Nanobody mutants against a Sphingomonas hemerythrin-like domain protein

Target, hemerythrin-like domain-containing protein from Sphingomonas (possibly one domain of it): MDVASQGYAADREDRASWSRLIDDHDRIAERCVDLVALLQRRHRNCAAASRKLVDLAVLVADHLGVEDDIVDLSALATEADYAPETVERMAAELAALRRDWRVYIGRWLPTIEPADWTEFRAESEAMLERLSHQVKRESALLYDDALQTGVIATGPVELH
Starting nanobody, numbered sequentially from its first residue: QVQLVESGGGLVQAGGTLKLSCAASGSISDFARMAWYRQAPGKQRELVASITSTGTTFYADSVKGRFTISKDNAENTLYLRMNSLKPEDTAVYYCKANKPRGYFSDRYWGQGTQVTVSS

Here is the predicted structure of the unmutated complex.
Amino acid sequence: MDVASQGYAADREDRASWSRLIDDHDRIAERCVDLVALLQRRHRNCAAASRKLVDLAVLVADHLGVEDDIVDLSALATEADYAPETVERMAAELAALRRDWRVYIGRWLPTIEPADWTEFRAESEAMLERLSHQVKRESALLYDDALQTGVIATGPVELH
Amino acid sequence: QVQLVESGGGLVQAGGTLKLSCAASGSISDFARMAWYRQAPGKQRELVASITSTGTTFYADSVKGRFTISKDNAENTLYLRMNSLKPEDTAVYYCKANKPRGYFSDRYWGQGTQVTVSS
């Protein structure tokens, strides 16, 4: 007896949930690029950096709440035929990122001070790269799962 | 509320050594970051060194190789060991702590300790 159809999303809810998660990942990646670009400008705009980091922190927190409720990323990686030790490493990397992100946010928010700019820039460039890499990895898993389960379909390529 | 009290400042000759302490009124193990800043007369306050909850340190270029930041969680104290002191290190040195509170942090400052380096 199979009482558990344990797919991540039922029919219409699956597409909506998939779309929400992909959308969140794209927005997170865009915010990371925007913030990195701001940090590289000659003018050190602490107020703008503080606002962008707050906006990103809210977006990430909202996303993790949704993602935790509806997605098992280790299960997706297993279904994508990653080796068990690779799946374990991916899970450990995500756990470390979530912990490090919370500490990073608590270090810098709500306001970045002018005296701290050089330290903030150095740490932020590293942290934002890690975050971007993770959401890209998660999107790849979600696309693979959506194609396998028919939540989205592969379309023909037309060269005209 | 967290209180921070600096000590260990004073007058020292160029080339000398000082060790500053910053005693916290509560546990520092939960702080996301602690740091030393300094402010010379007529200048803006500048970061000297910082240490994170995980032990990662950062130093201003002007003190790198001469100053060492450390902390003792058991004694709830932050330290700054200053070697090879120069007259340009003369300033009031301040301790700061970032204590996480939800998504943000509360910021606490000490009152400062004077360091004077004579030529």

Every structure, contact and ranking below was computed; no measured affinity supports any of them.

1. The first mutant carried Phe58→Leu, in CDR2, and was compared with the working design, at this point the starting nanobody. It was inferior by the score, so Phe58 stayed. Phe58 had packed against the target's Thr118 and Glu119; the model gave no reliable placement for Leu58. Leu is also greasy but lacks the aromatic ring, which may have left this contact less well filled.

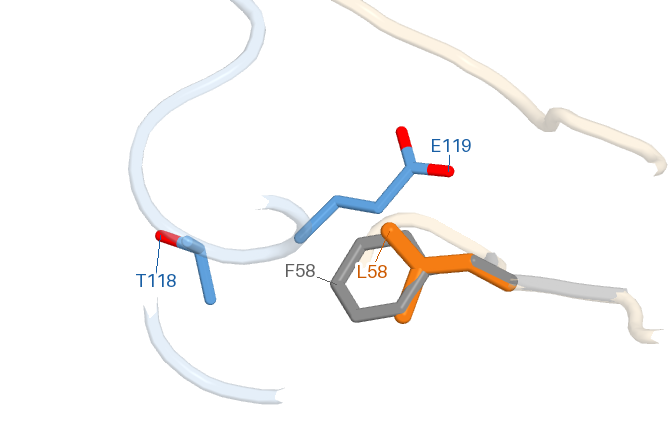
Phe58→Leu laid onto the earlier pose, with the old side chain in gray, the new one in orange and the target's Thr118 and Glu119 in blue. These views use one predicted model apiece and draw its polar contacts as dashes; the text follows the consensus of the predictions, so the two can differ.

2. The next mutation was Ser53→Lys, also in CDR2. It was predicted to be damaging, and the working design was unchanged. Ser53 had made only marginal contact with the target's Val103 and Arg107, and the new contacts of Lys53 could not be modelled with confidence. A likely problem was charge: Lys put a second positive group near the target's Arg107.

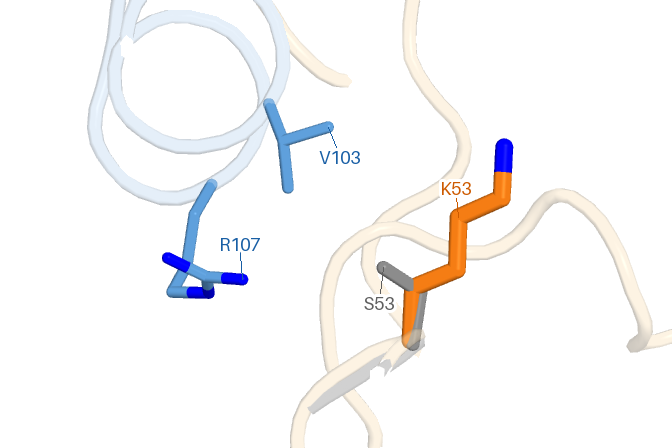
Ser53→Lys laid onto the earlier pose, near the target's Val103 and Arg107.

3. This mutant combined three CDR3 mutations: Phe104→Ile, Ser105→Thr and Arg107→Gln. It ranked below the working design, and none was kept. Phe104 had packed on the target's Leu109 and Pro110. The Ser105 side chain had hydrogen-bonded to the backbone of Gly106 and Leu109, and its own backbone had also bonded to that of Leu109. The binder's Arg107 had reached the backbone of Trp108, Leu109 and Thr111 and formed a salt bridge with Glu113. The mutant's interface was not resolved confidently. Gln could not have kept the salt bridge, having no charge, but the three effects cannot be separated.

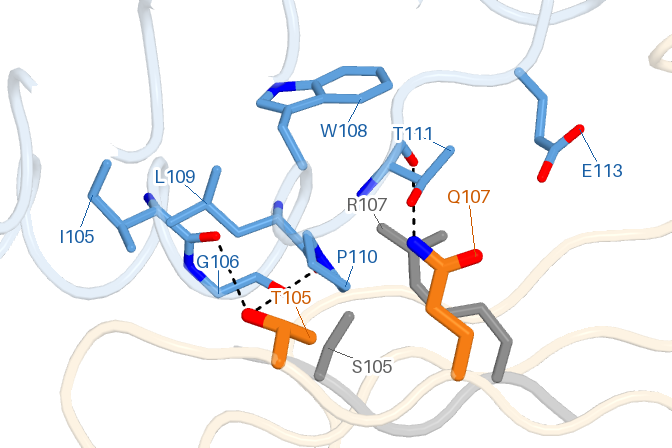
Ser105→Thr and Arg107→Gln, with target residues including Gly106, Trp108, Leu109 and Glu113.

4. Ser53→Asn in CDR2 was joined by Tyr103→Ile and Ser105→Asn in CDR3. Together they were inferior by the score and were dropped. Before the change, Ser53 had only grazed the target, Tyr103 had packed on Ala61, and Ser105 had bonded to the backbone of Gly106 and Leu109. No dependable contacts were predicted afterwards. Ile lacks the aromatic ring of Tyr, which may have weakened the packing on Ala61, though any of the three could have been at fault.

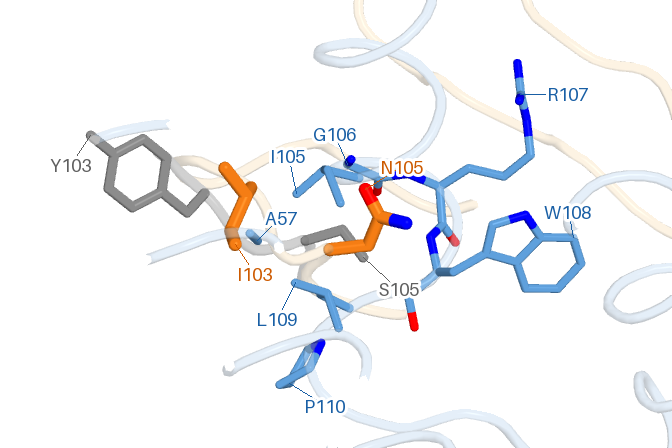
Tyr103→Ile and Ser105→Asn laid onto the earlier pose, with target residues including Ala57, Gly106 and Leu109.

5. Another triple mutant held Thr54→Leu in CDR2 with Tyr103→Phe and Phe104→Leu in CDR3. The set was predicted to be damaging, and the working design stood. Thr54 had no steady contact with the target, whereas Tyr103 had packed on Ala61 and Phe104 on Leu109 and Pro110. The model was unsure how the mutant sat. The loss of the ring at position 104 may have contributed, but the result does not single out one mutation.

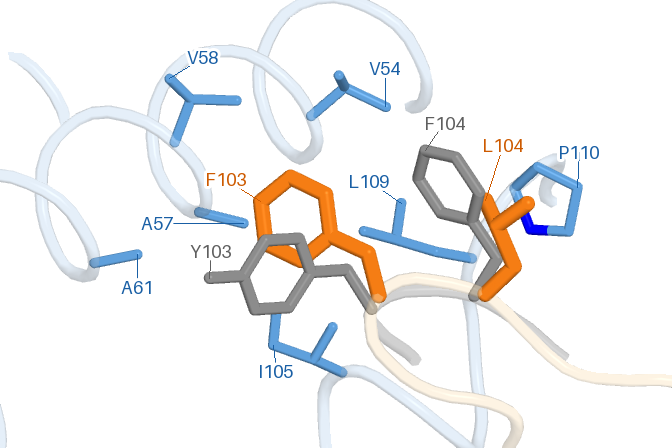
Tyr103→Phe and Phe104→Leu, with target residues including Ala61, Leu109 and Pro110.

6. Ser105→Ala, in CDR3, was tried alone. It was inferior by the score, and Ser105 was retained. The Ser side chain had hydrogen-bonded to the backbone of the target's Gly106 and Leu109. Although the mutant's own contacts were uncertain, Ala has no polar side-chain group with which to make such bonds, and that probably counted against it.

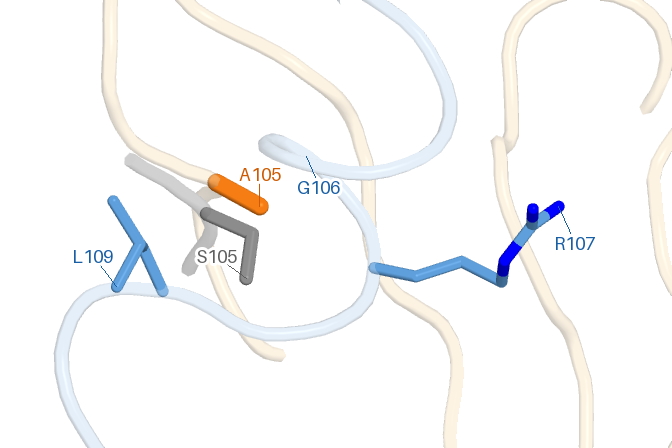
Ser105→Ala, with the target's Gly106, Arg107 and Leu109.

7. Arg33→Lys in CDR1 was combined with Asn98→Gly and Phe104→Leu in CDR3. This mutant also ranked lower, and the working design was kept. Arg33 had packed on the target's Arg107 and Trp108 and formed salt bridges with Asp116 and Glu119. Asn98 had hydrogen-bonded to the backbone of Arg107, and Phe104 had packed on Leu109 and Pro110. Lys kept the positive charge, but Gly removed the Asn side chain altogether, a plausible loss. With no confident pose to compare, the blame remained shared.

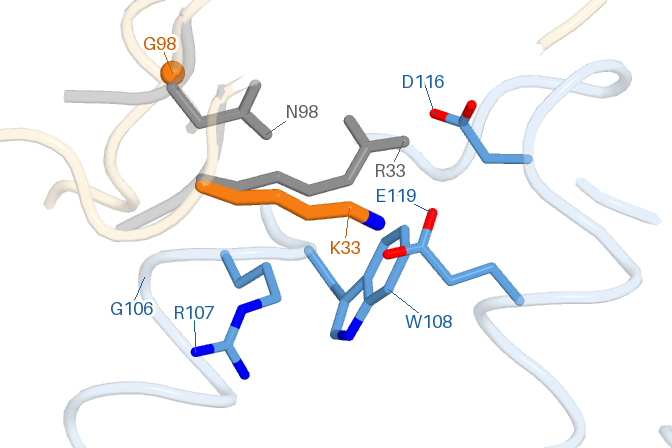
Arg33→Lys and Asn98→Gly laid onto the earlier pose, with target residues including Arg107, Asp116 and Glu119.

8. The mutations here were Arg33→Ala in CDR1 and Ser50→Ala and Phe58→Ile in CDR2. The combination was predicted to be damaging and went no further. Arg33 had bridged to Asp116 and Glu119, Ser50 had hydrogen-bonded to Glu119, and Phe58 had packed on Thr118 and Glu119. The replacements' contacts were not predicted reliably. Two polar or charged side chains facing acidic residues had become plain Ala, which may explain much of the drop, without showing which mattered more.

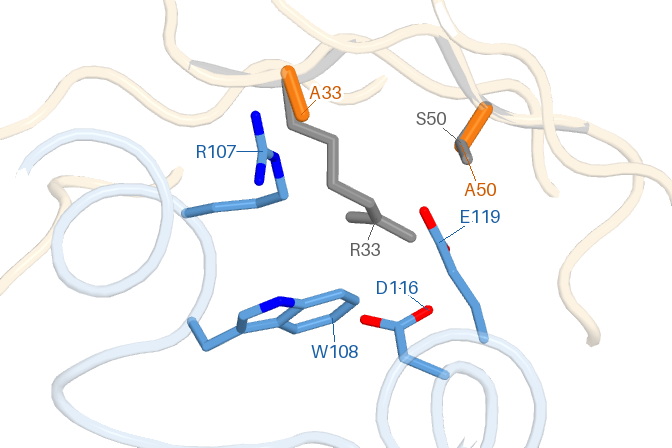
Arg33→Ala and Ser50→Ala laid onto the earlier pose, with target residues including Asp116 and Glu119.

9. Ala32→Asn in CDR1, Thr52→Tyr in CDR2 and Phe104→Ala in CDR3 were made together. The mutant was far superior by the score, and all three were carried forward. Asn32 kept its backbone hydrogen bond to the target's Arg107 and its packing there, while its side chain added a bond to the backbone of Val103. Thr52 had packed only on Arg107; Tyr52 packed on Arg107, Glu119 and Glu123 and hydrogen-bonded to both Glu residues. Ala104 kept contact with Leu109 but lost Pro110. Elsewhere, the binder's Arg107 gained a bond to the backbone of the target's Arg107 but lost its salt bridge with Glu113, and Tyr103 no longer packed on Ala61. The larger, polar and aromatic Tyr plausibly helped, though this mutant alone could not assign the credit.

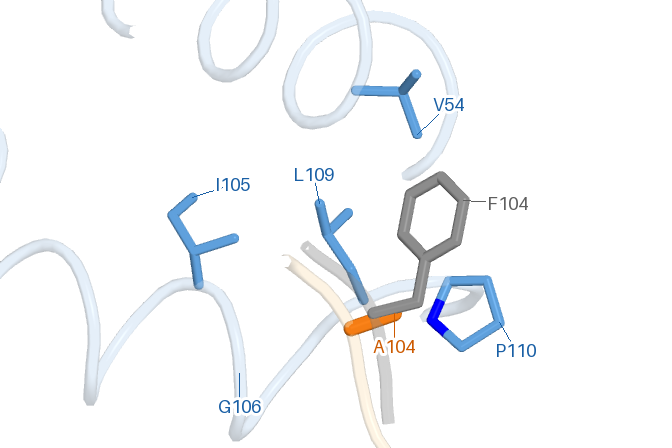
Phe104→Ala, with target residues including Gly106, Leu109 and Pro110.

10. On this new working design, Ser105→Asp was tested in CDR3. It was far inferior by the score and was rejected. Ser105 still had its side-chain bonds to the backbone of Gly106 and Leu109, and its backbone bond to Leu109. No trustworthy set of contacts emerged for Asp105. The added negative charge was the probable difficulty.

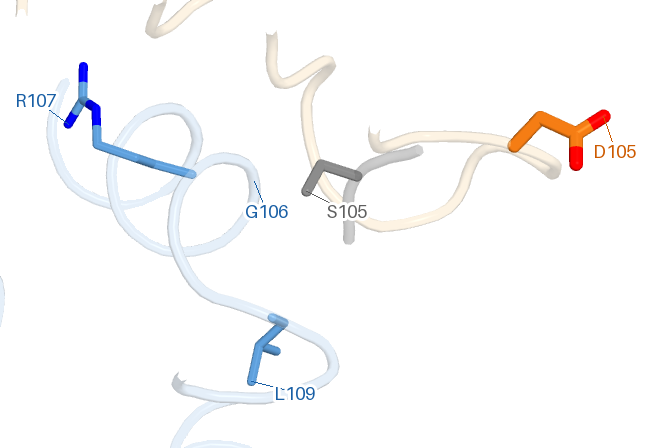
Ser105→Asp laid onto the earlier pose, with the target's Gly106, Arg107 and Leu109.

11. Tyr52→Glu altered the CDR2 residue introduced in trial 9. It was predicted to be strongly damaging, and Tyr52 remained. Tyr52 had packed on Arg107, Glu119 and Glu123 and hydrogen-bonded to the two acids. The pose of the Glu52 mutant was unclear, but a negative side chain beside two negative target residues would be expected to meet repulsion.

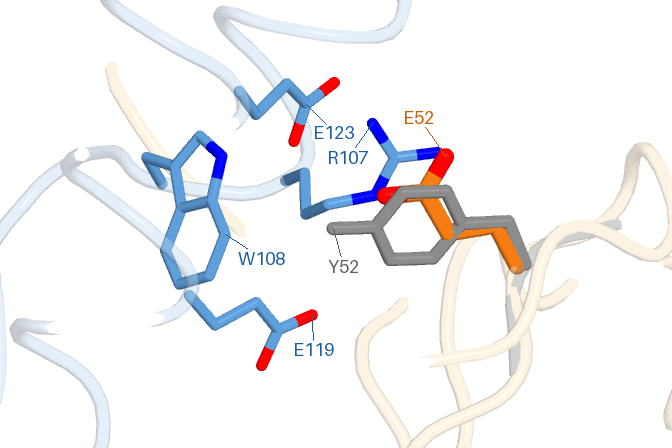
Tyr52→Glu laid onto the earlier pose, with target residues including Arg107, Glu119 and Glu123.

12. Gly102→Leu, in CDR3, came next. It was inferior by the score, so Gly102 was kept. This time the contacts could be compared: residue 102 only brushed the target's Arg102 both before and after. The binder's Arg107 regained its salt bridge with Glu113, while Ala104 lost its packing on Leu109. With one contact gained and one lost, the interface does not clearly explain the drop.

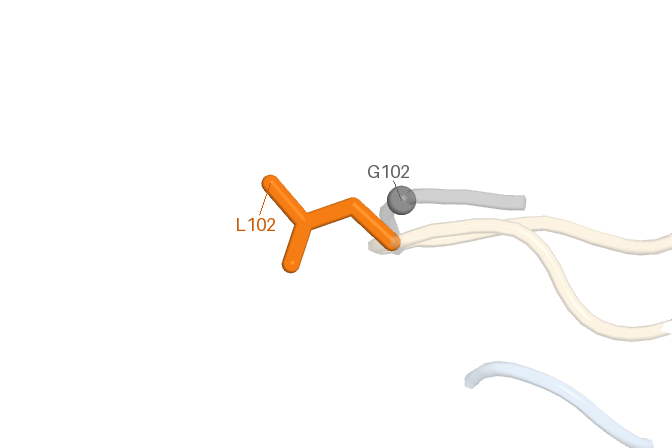
Gly102→Leu, with no target residue close enough to be drawn.

13. Asn32→Asp in CDR1, Phe58→Leu in CDR2 and Arg107→Ser in CDR3 formed another triple mutant. It fell far below the working design, which did not change. Asn32 had bonded to the backbone of Val103 and contacted Arg107; Phe58 had packed on Thr118 and Glu119; the binder's Arg107 had hydrogen-bonded to the backbone from Arg107 to Leu109 and to Thr111. None of the new contacts was confidently predicted. Ser is much shorter than Arg and probably could not span those bonds, but the share of each mutation is unknown.

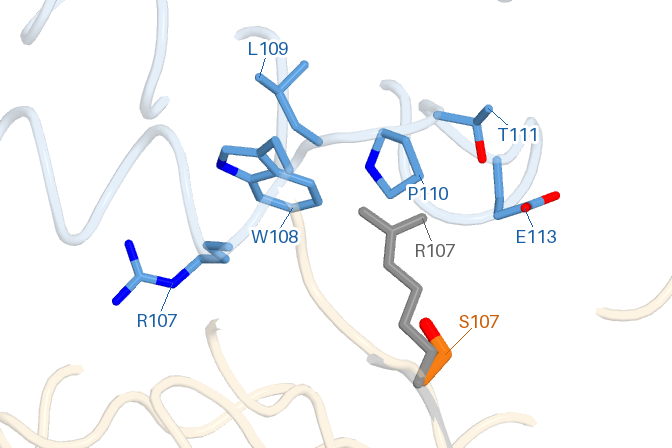
Arg107→Ser laid onto the earlier pose, with target residues including Arg107, Trp108, Leu109 and Thr111.

14. Arg33→His in CDR1, Phe58→Leu in CDR2 and Asn98→Ser in CDR3 were combined. They were predicted to be severely damaging, and none was adopted. Arg33 had made salt bridges with Asp116 and Glu119, Phe58 had packed on Thr118 and Glu119, and Asn98 had bonded to the backbone of Arg107. The model could not settle the mutant's pose. His is usually less positively charged than Arg, a likely handicap beside two acids, though not an isolated one.

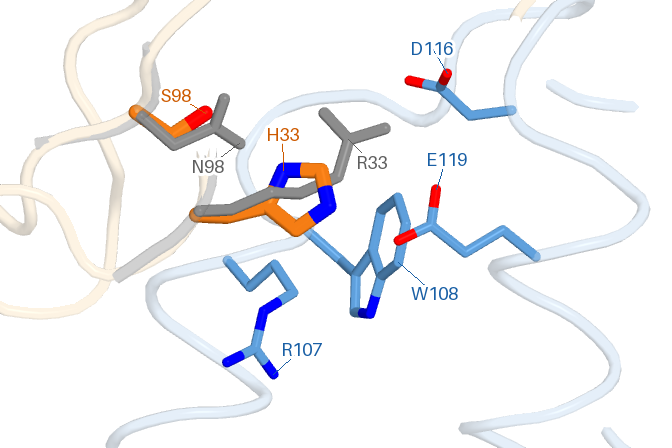
Arg33→His and Asn98→Ser laid onto the earlier pose, with target residues including Arg107, Asp116 and Glu119.

15. Ser105→Asn, in CDR3, was tried on its own. It was superior by the score, and Asn105 joined the working design. Its side chain kept a hydrogen bond to the backbone of Gly106 and packed there, but the bonds to Leu109 disappeared. The Asn32 side chain gained a bond to the target's Arg107. Against that, Lys96 lost its salt bridge with Asp116, Asn98 its bond to the backbone of Arg107, and Ala104 its packing on Leu109. Asn is larger than Ser yet uncharged, which may have suited Gly106, but the contacts alone do not account for the gain.

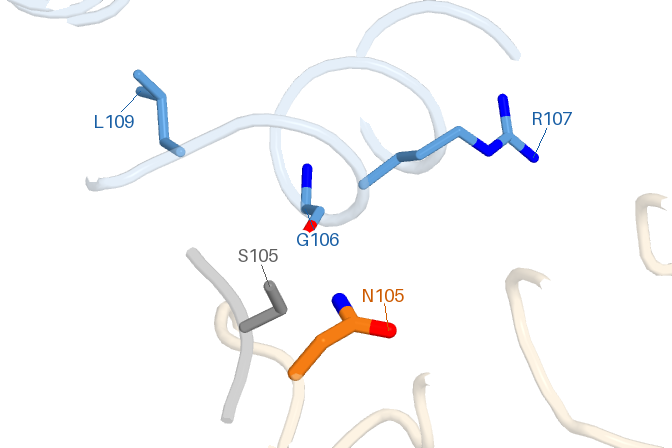
Ser105→Asn, with the target's Gly106, Arg107 and Leu109.

16. Phe58→Tyr revisited CDR2. It was far inferior by the score, and Phe58 stayed. Phe58 had packed on Thr118 and Glu119, and no secure contacts were predicted for Tyr58. Tyr kept the ring but added a polar hydroxyl, which this spot apparently accommodated poorly.

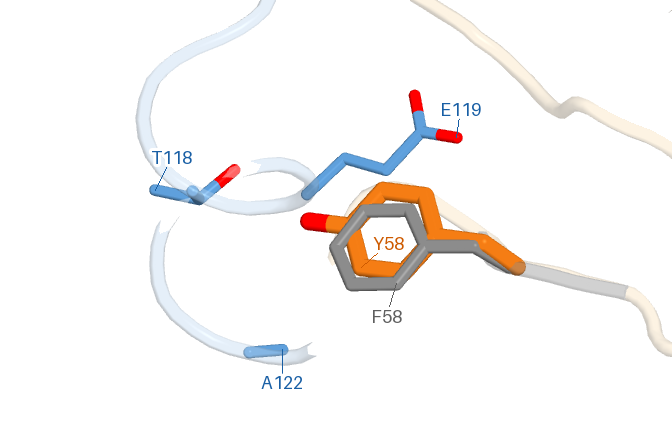
Phe58→Tyr laid onto the earlier pose, with the target's Thr118, Glu119 and Ala122.

17. Tyr52→Ser, in CDR2, was tested next. It was predicted to be strongly damaging and was not kept. Tyr52 had packed on Arg107, Glu119 and Glu123 and hydrogen-bonded to both acids. The Ser52 interface was not modelled confidently. Ser is polar but small and has no ring, so it probably could not replace that broad contact.

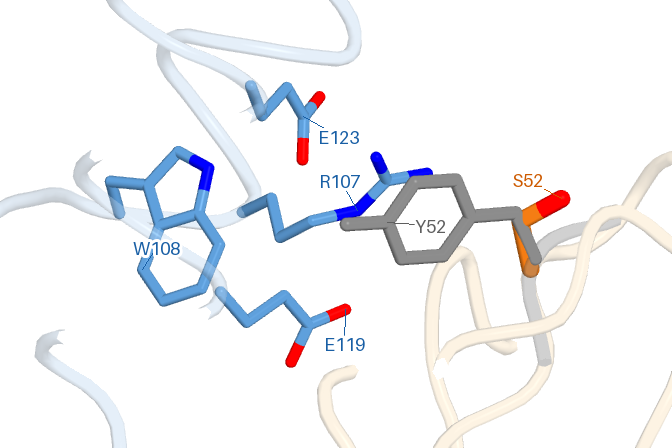
Tyr52→Ser, with target residues including Arg107, Glu119 and Glu123.

18. Ser50→Leu also lay in CDR2. It was far inferior by the score, leaving Ser50 in place. Ser50 had hydrogen-bonded to the target's Glu119, while the contacts of Leu50 remained uncertain. Leu is bulkier and cannot form a side-chain hydrogen bond, a probable reason for the loss beside an acid.

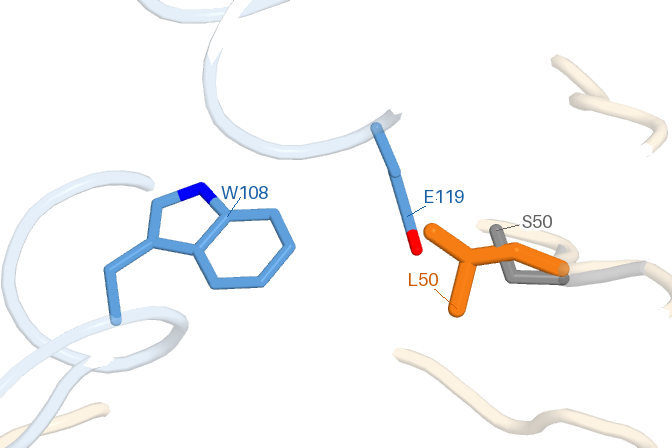
Ser50→Leu laid onto the earlier pose, with the target's Trp108 and Glu119.

The best design overall was the one reached in trial 15, with Ala32→Asn, Thr52→Tyr, Phe104→Ala and Ser105→Asn. It was predicted to be far superior to the starting nanobody.

Final nanobody: QVQLVESGGGLVQAGGTLKLSCAASGSISDFNRMAWYRQAPGKQRELVASIYSTGTTFYADSVKGRFTISKDNAENTLYLRMNSLKPEDTAVYYCKANKPRGYANDRYWGQGTQVTVSS

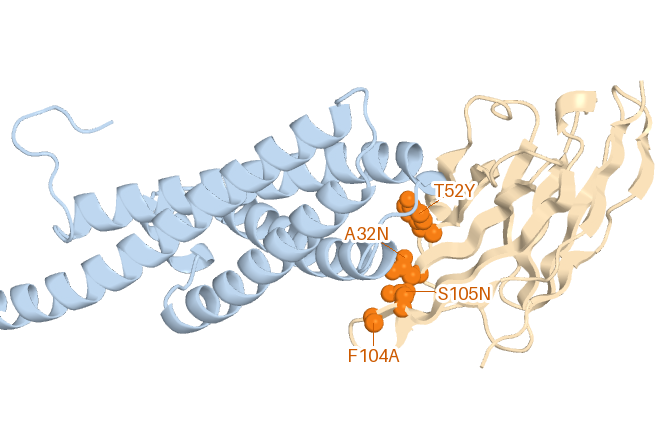
The whole final complex, with the target in pale blue, the binder in pale orange and the side chains that differ from the start as orange spheres.

What this target wants from a binder

The predictions favored a CDR2 that met the target's Glu119 and Glu123 with uncharged polar groups and a well-placed ring. At position 52, Tyr was the clearest choice: Glu and Ser each failed badly alone. Position 50 favored a small polar Ser over bulky, greasy Leu. Position 58 favored Phe, since neither Leu nor Tyr replaced it successfully alone. Lys at position 53, near the target's Arg107, was best avoided.

In CDR1, Arg33 appeared valuable for its salt bridges with Asp116 and Glu119. Lys, Ala and His all appeared in losing mutants, but never alone. Asn32 belonged to the best design, though its own contribution was not isolated.

In CDR3, position 105 favored an uncharged polar side chain facing the backbone of Gly106. Asn outdid Ser in the improved design, while Ala and Asp each lost alone. Asn had also appeared in an earlier losing triple, so its benefit may depend on its surroundings. Leu at position 102 was unfavorable. The binder's Arg107 is worth keeping provisionally, as Gln and Ser failed only in combinations. Ala104 was compatible with the best design, but whether it helped remains open, as do the separate roles of Asn98 and Tyr103.